Mutating a minibinder against a Saprospirales NUDIX hydrolase

Target NUDIX hydrolase: MVILRHQQHFLLLKRIKPPYVGSYLPVGGKLEPFEDPRTAAIRELKEETGLEITALKYGGSLMESSPIDYNWQCNIYIADIDFIVPPPCPEGDLEWIAFADVPNVPTPPTDFTVYQYLMEEKPFAFNAVYDAEMNLVFMDEELTGIRILG

Starting minibinder, 91 residues: MAKRYRVYLLFEESDEEEAKKVADEIIAELKEEDEDAEIKVEYFAISKDGKPVSVTRNPKPLSGNSKNAKIVLKETIKEGDIEIDVTVQKV

Modelled complex:
């Protein structure tokens, strides 16, 4: 997962395909076999946006689990980029979202906390636990032991 | 179907009032062509020290999607020491 940043804005993907249609998410995808997370982030960014950016900072991790066969670990990278007019993206619409606007756009609940930590440049390792209906039960920040949600 | 636009303004924070005037002029011109145009302005302000700064704005997101977006205006406005980079994207 890659979050693009310029001058207190994130370049986020407004999804047009499930899951989270109409919500603002980072660009990203699944690892290929034998692929490290940084290489995957660079590859997915190029595939989805055409951008060839290799200078990624590691932002943190998001682990998600549910009793219904759902285990997900996401490595979250940040790229500080020059301003660009958002390119076309087959997965949805890329939009510049100002930091002040992030609370005003639809986001997945866990992604909202990720954006807040990134705006404050705080490290994180989130552990998000869902119930069988995929409702968030709790989210902890594992580096500090703080309960964020739940 | 109303046309939708994103307006991007890049400027030094001391030029914020001029940037807002430029944005208002662009909005007025776009609405002259289409009275119902939906327009979102993004302000990319930087301090004299090169640090990003926040600008007060009305944050209403655009509706729909912008898969076929294209640039319809790209220019730099210069008046003395004031420099404002403007891009208008029809979405």
């Amino acid at each position: 997962m890659v979050i693009l940043r310029h001058q207190q804005h994130f370049l986020l993907l407004k999804r047009i395909k499930p899951p989270y249609v109409g919500s603002y998410l980072p660009v990203g995808g699944k690892l290929e076999p034998f692929e490290d997370p940084r290489t995957a982030a660079i590859r997915e960014l190029k595939e989805e946006t055409g951008l060839e950016i290799t200078a990624l900072k590691y932002g943190g991790s998001l682990m998600e689990s549910s009793p219904i066969d759902y285990n997900w670990q996401c490595n979250i990278y940040i790229a500080d980029i020059d301003f660009i007019v958002p390119p076309p993206c087959p997965e949805g619409d890329l939009e510049w979202i100002a930091f002040a606007d992030v609370p005003n756009v639809p986001t997945p609940p866990t992604d909202f906390t990720v954006y807040q930590y990134l705006m404050e440049e705080k490290p994180f390792a989130f552990n998000a636990v869902y119930d069988a209906e995929m409702n968030l039960v709790f989210m902890d920040e594992e580096l500090t032991g703080i309960r964020i949600l739940g | 179907m109303a046309k939708r636009y994103r307006v991007y303004l890049l400027f030094e924070e001391s030029d914020e009032e001029e940037a807002k005037k430029v944005a208002d002029e662009i909005i007025a011109e776009l609405k002259e062509e289409d009275e119902d145009a939906e327009i979102k302005v993004e302000y990319f302000a930087i301090s004299k020290d090169g640090k990003p700064v926040s600008v007060t704005r009305n944050p209403k997101p655009l509706s729909g999607n912008s898969k076929n977006a294209k640039i319809v205006l790209k220019e730099t406005i210069k008046e003395g020491d004031i420099e404002i980079d403007v891009t208008v994207q029809k979405v």

The site on the target includes a hydrophobic patch (F83, V85, P86, W96), a polar stretch from H6 to H9, the segment K14 to I16, and the acidic D93, E95 and D101. The binder meets it with four strands and a long loop. Every structure and binding outcome here is an in silico prediction from a model's assessment of the interface, not a measurement. Each step mutates the parent, the best design so far, and mutated positions always belong to the binder.

Step 1. Y to R at position 8, V to L at 53 and L to H at 62 give a design predicted to bind worse. In the parent, Y8 on the first strand lies against target F83, P86 and W96, a patch that probably suits a ring better than a charge. The variant has no reliable pose, and the loop mutations may contribute.

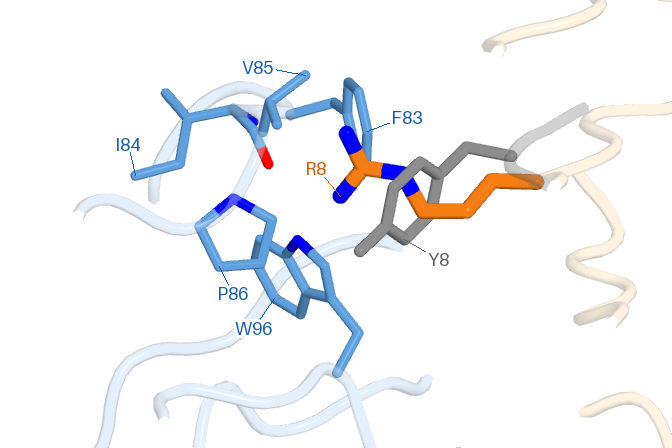
Y to R at position 8, overlaid on the parent's pose near target F83, P86 and W96, with the old side chain gray, the new one orange and target residues blue. Only one of the repeated predictions is pictured each time, with dashes for its possible hydrogen bonds; the text goes by what most predictions agree on, which may be fewer bonds.

Step 2. With Y to L at position 8, E to K at 42 and A to S at 45, predicted binding is worse. Leucine keeps position 8 hydrophobic but lacks the ring, and lysine replaces a glutamate that hydrogen-bonds to target H9. The new contacts are uncertain, but removing a negative charge near target D101 does not save the combination.

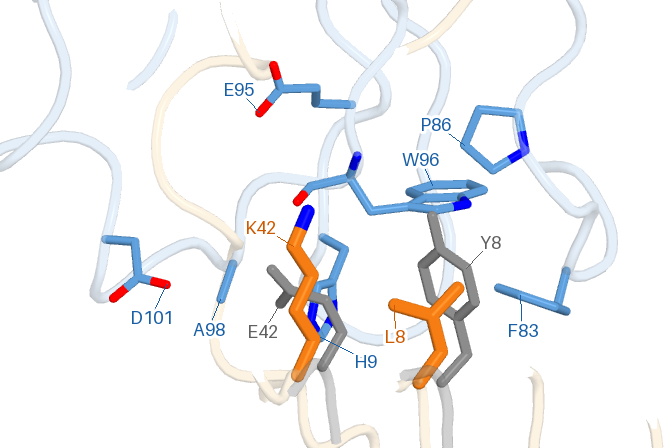
Y to L at position 8 and E to K at 42, overlaid near target H9, F83, W96 and D101.

Step 3. The mutations are K to R at position 40, I to K at 46 and N to Y at 65, and the design is predicted to bind better. Where the loop's asparagine only grazed the surface, Y65 rests against target K14, R15, I16 and D93 and hydrogen-bonds to the backbone of R15 and G22. Binder R40 gains a salt bridge to target D101, and binder R6 to target D93. These gains plausibly outweigh reduced packing on target Q7 and lost hydrogen bonds to target Q8. This becomes the parent.

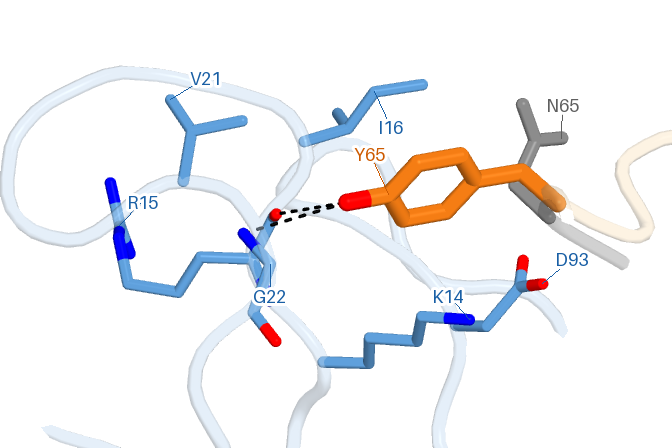
N to Y at position 65, beside target K14, R15, I16, G22 and D93.

Step 4. R to F at position 57 and Y to N at 65 make predicted binding much worse. The new tyrosine goes, along with an arginine that pairs with target D101 and hydrogen-bonds to the backbone of A100. No dependable pose emerges. The starting design had one with N65, so losing R57 probably matters too.

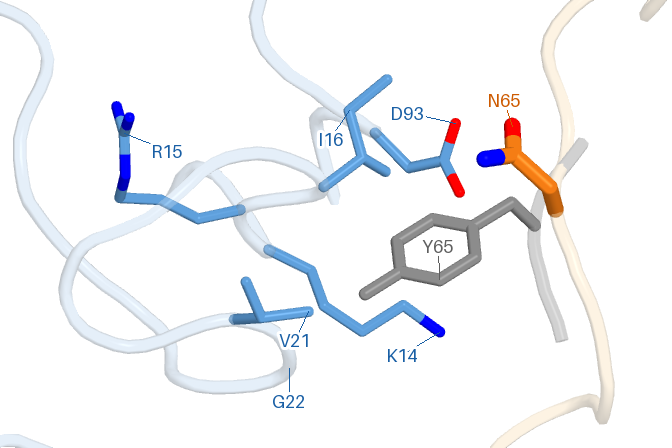
Y to N at position 65, beside target K14, R15, I16 and D93.

Step 5. A variant with R to K at position 6, R to S at 40 and F to I at 44 is predicted to bind far worse. Serine cannot reproduce the salt bridge from binder R40 to target D101, and isoleucine lacks the flat face that F44 presents to target H6, H9, F83 and W96. Position 6 keeps its charge, but without a trustworthy pose no mutation is cleared.

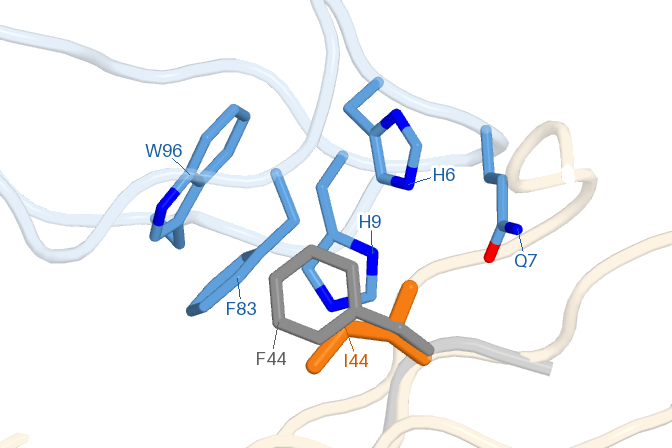
F to I at position 44, overlaid near target H6, H9, F83 and W96.

Step 6. After R to Y at position 6, Y to Q at 8 and S to D at 63, the prediction is much worse. The first strand loses both the charge that pairs with target D93 and E95 and the ring that covers the hydrophobic patch. Either loss could explain why the binder finds no clear placement.

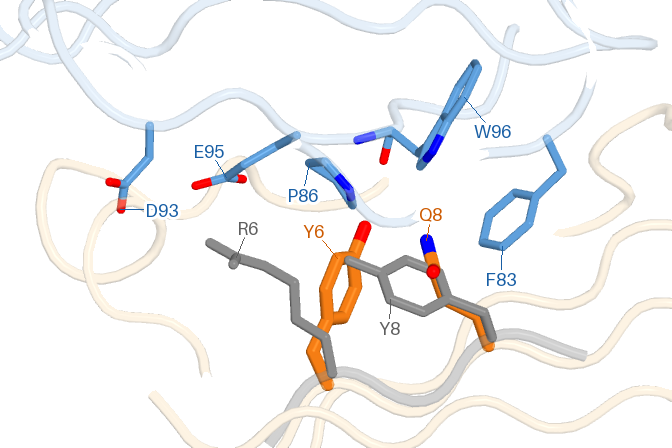
R to Y at position 6 and Y to Q at 8, overlaid near target F83, D93, E95 and W96.

Step 7. L to S at position 10 and Q to E at 89 leave predicted binding about the same. The old side chains lean on target F83 and V85 respectively, while the new ones make only glancing contact, so this packing appears dispensable. The parent is kept.

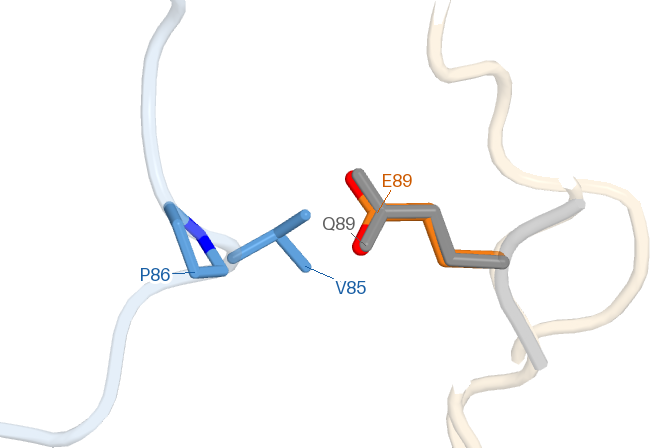
Q to E at position 89, beside target V85 and P86.

Step 8. Combining Y to M at position 8, A to S at 45 and R to Q at 57 gives far worse predicted binding. Flexible methionine may be a poor substitute for a ring against target F83 and W96, and neutral glutamine cannot form a salt bridge with target D101. The pose is too uncertain to check either idea.

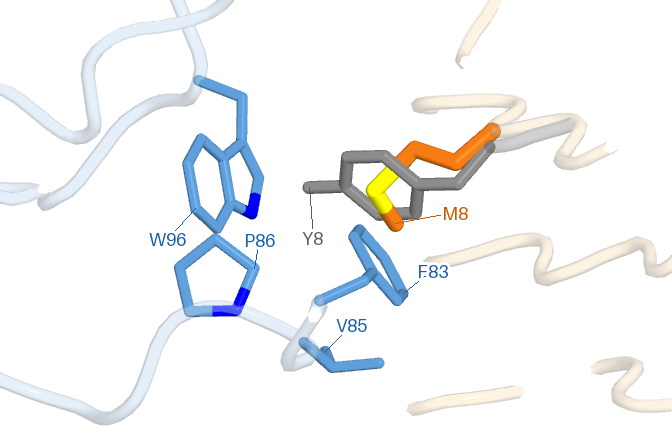
Y to M at position 8, overlaid near target F83, P86 and W96.

Step 9. With Y to A at position 8, E to D at 42 and P to D at 52, the design is expected to bind much worse. Alanine likely leaves the hydrophobic patch uncovered, aspartate at 42 has less reach toward target H9, and the proline that rested on target Q8 is gone. The variant cannot be placed reliably.

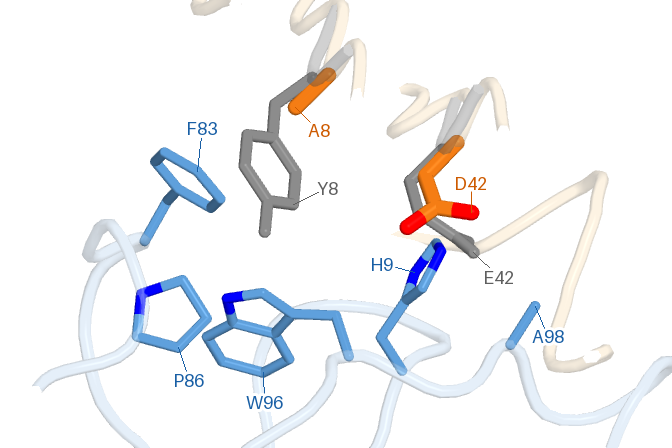
Y to A at position 8 and E to D at 42, overlaid near target H9, F83 and W96.

Step 10. L to E at position 10 and K to E at 90 yield a design predicted to bind better. Binder E10 lies against target F83 as leucine did, and position 90 has no lasting target contact before or after. Binder F44 regains target Q7, while contacts with target Q8 and K14 are lost. These shifts do not clearly explain the gain. Both mutations carry forward.

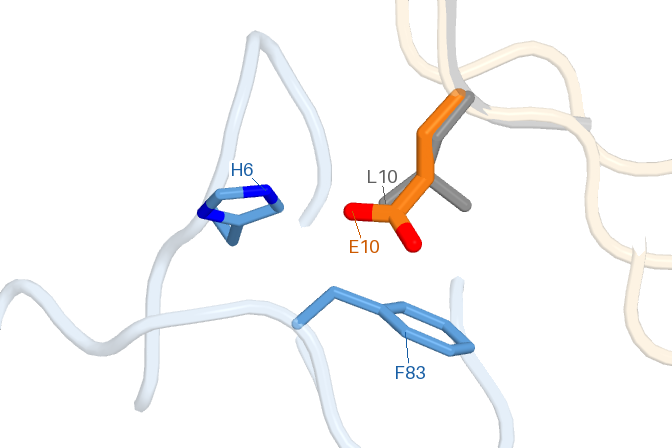
L to E at position 10, beside target H6 and F83.

Step 11. Y to F at position 43, R to I at 57 and Y to H at 65 make modelled binding far worse. Binder I57 touches target D101 but cannot pair with its charge. Binder H65 hydrogen-bonds to target D93, yet loses tyrosine's bonds to the backbone of target R15 and G22. Position 43 only brushes target H9 either way, so the loop mutations are the likelier causes.

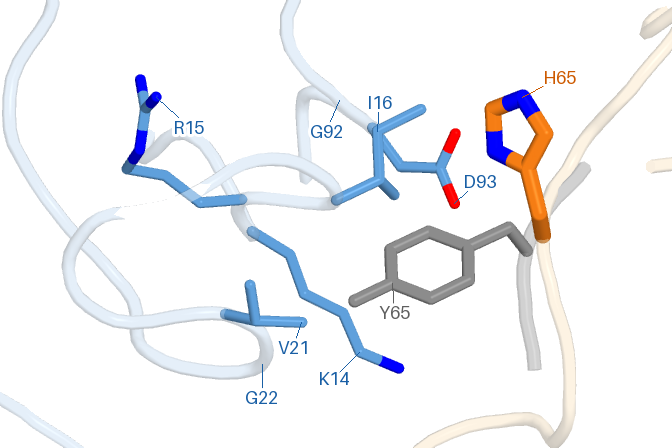
Y to H at position 65, beside target R15, I16, G22 and D93.

Step 12. The mutations are R to T at position 6, F to L at 44 and Y to F at 65, and predicted binding is much worse. Threonine offers no charge to target D93 and E95, leucine no ring to target F83 and W96, and phenylalanine no hydroxyl to the target backbone. No convincing pose remains, and the costs cannot be separated.

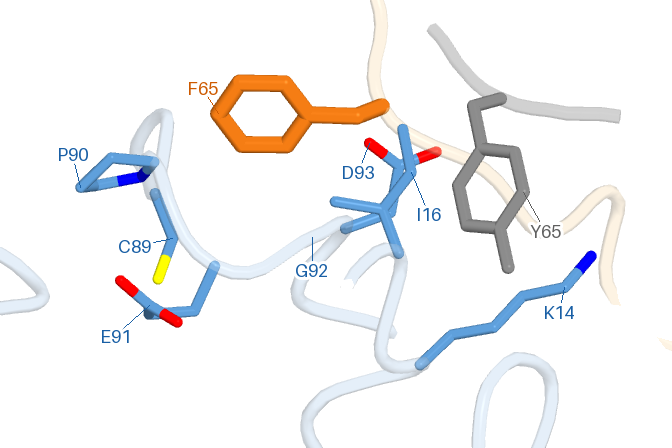
Y to F at position 65, overlaid near target K14, I16 and D93.

Step 13. A variant with R to F at position 40, F to Y at 44 and Y to F at 65 is predicted to bind far worse. Position 40 loses the charge facing target D101, and 65 again loses its hydroxyl. The hydroxyl added at 44 may fit poorly among the target's rings, though the binder's placement is unresolved.

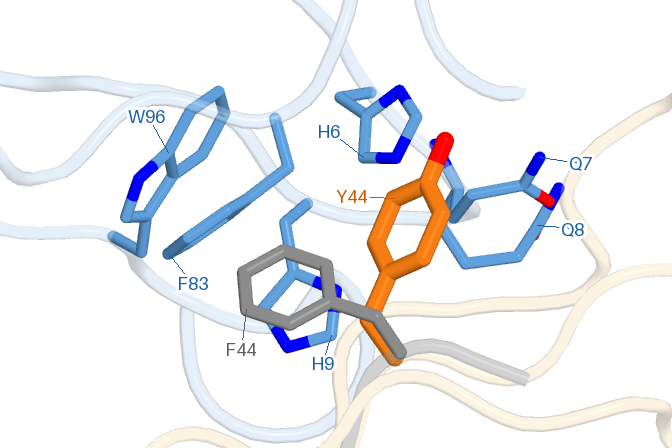
F to Y at position 44, overlaid near target H6, H9, F83 and W96.

Step 14. For F to L at position 44, R to E at 57 and Y to D at 65, the prediction is much worse. Both rings disappear, and acids now occupy positions that faced target D101 and D93. Repulsion and lost packing plausibly account for the lack of a settled pose.

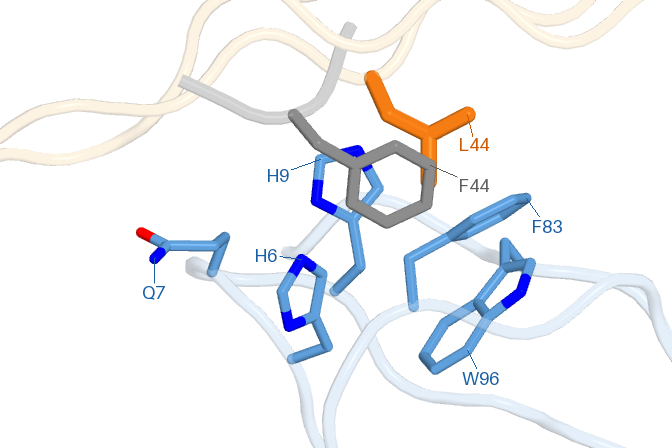
F to L at position 44, beside target H6, H9, F83 and W96.

Step 15. K to H at position 46, T to Q at 87 and Q to E at 89 give far worse predicted binding. In the parent, K46 meets target Q7, while T87 and Q89 sit by target V85. The variant's contacts are uncertain. Binder E89 was tolerated in step 7, in a different background, which tentatively points to 46, 87 or the combination.

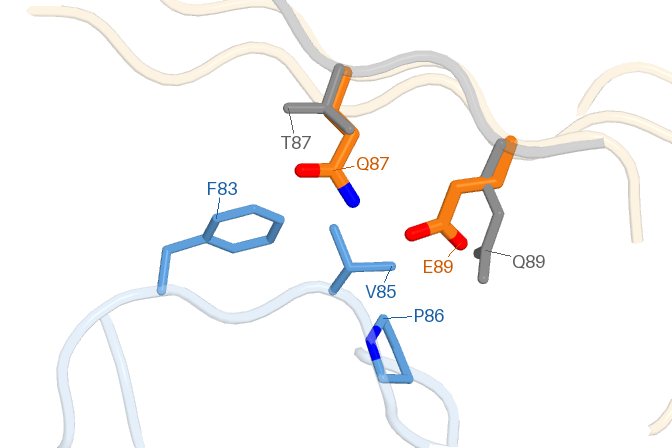
T to Q at position 87 and Q to E at 89, overlaid near target F83, V85 and P86.

Step 16. With E to T at position 42, N to D at 58 and A to P at 69, the design is predicted to bind much better. Threonine rests on target H9 and removes an acid near target D101. Position 58, previously without a steady contact, now hydrogen-bonds to target H9 and, through its backbone, to D101, although it brings its own negative charge close. Binder E10 gains a hydrogen bond to target H6, binder P61 meets target Y24, and binder R40 trades its salt bridge for a bond to the backbone of target W96. Binder P69 has no steady contact but may stiffen the loop. A better seated loop is a plausible explanation, and all three mutations enter the parent.

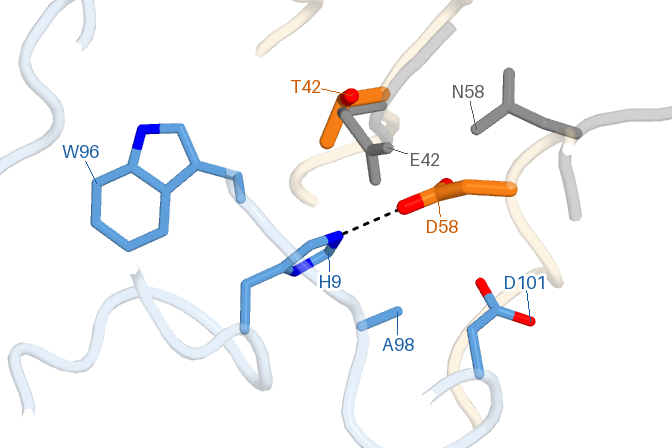
E to T at position 42 and N to D at 58, beside target H9, W96 and D101.

Step 17. D to L at position 58 and Y to H at 65 make predicted binding much worse. Leucine gives up the hydrogen bonds to target H9 and D101. As in step 11, histidine bonds to target D93 but not to the backbone of R15 and G22, suggesting that it lacks tyrosine's reach. Binder R6 and R57 also lose salt bridges to target D93 and D101 respectively.

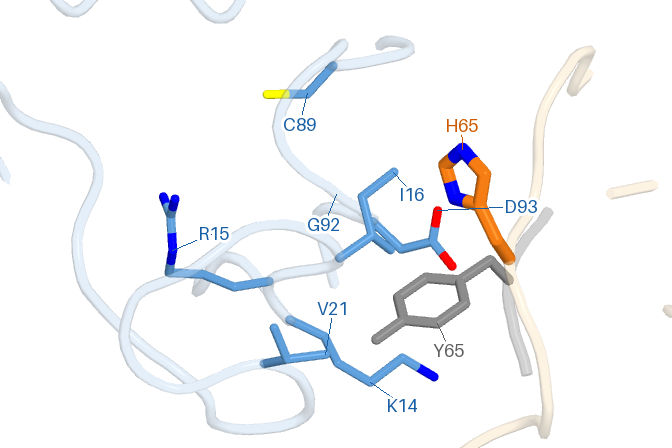
Y to H at position 65, beside target I16, G92 and D93.

Step 18. After A to L at position 45, P to H at 52 and L to N at 62, the design is expected to bind far worse. Local contacts explain little: binder N62 keeps the backbone hydrogen bond to target K14, and L45 gains one to target Q7. The cost may be indirect, since binder R6, E10 and K46 lose interactions with target D93, H6 and Q7 respectively.

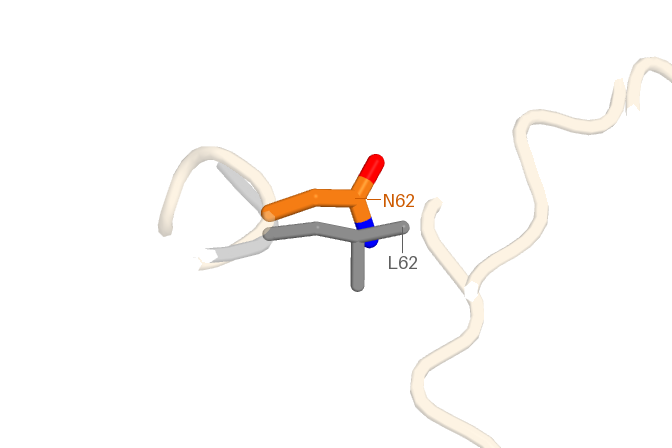
L to N at position 62, with no target residue near enough to draw.

The best design comes from step 16 and is predicted to bind far better than the start, with a confidently modelled interface. It carries R40, K46 and Y65 from step 3, E10 and E90 from step 10, and T42, D58 and P69 from step 16.

Final sequence: MAKRYRVYLEFEESDEEEAKKVADEIIAELKEEDEDAEIRVTYFAKSKDGKPVSVTRDPKPLSGYSKNPKIVLKETIKEGDIEIDVTVQEV

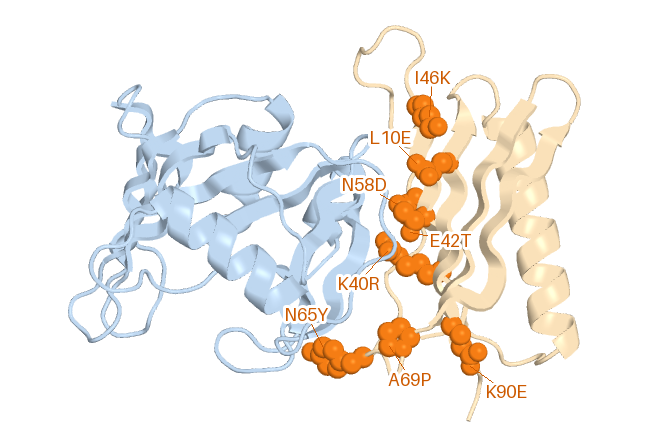
The final complex, with the target pale blue, the binder pale orange and side chains that differ from the start as orange spheres.

The predictions favor an aromatic center, with binder Y8 and F44 against target F83 and W96, and a tyrosine at 65 that both packs along target K14 to I16 and hydrogen-bonds to the backbone. Around these they favor arginines at 6 and 57, facing target D93, E95 and D101, and another at 40, reaching the backbone of target W96. Near target H9, the preferred combination is a small neutral threonine at 42 and a hydrogen-bonding aspartate at 58. Positions 10 and 89 look more permissive.

The predictions argue against replacing the binder's rings at 8, 44 and 65, even with close relatives, and against removing positive charge opposite the target's acids. Because every step changes several residues, these preferences are inferred from recurring patterns and modelled contacts.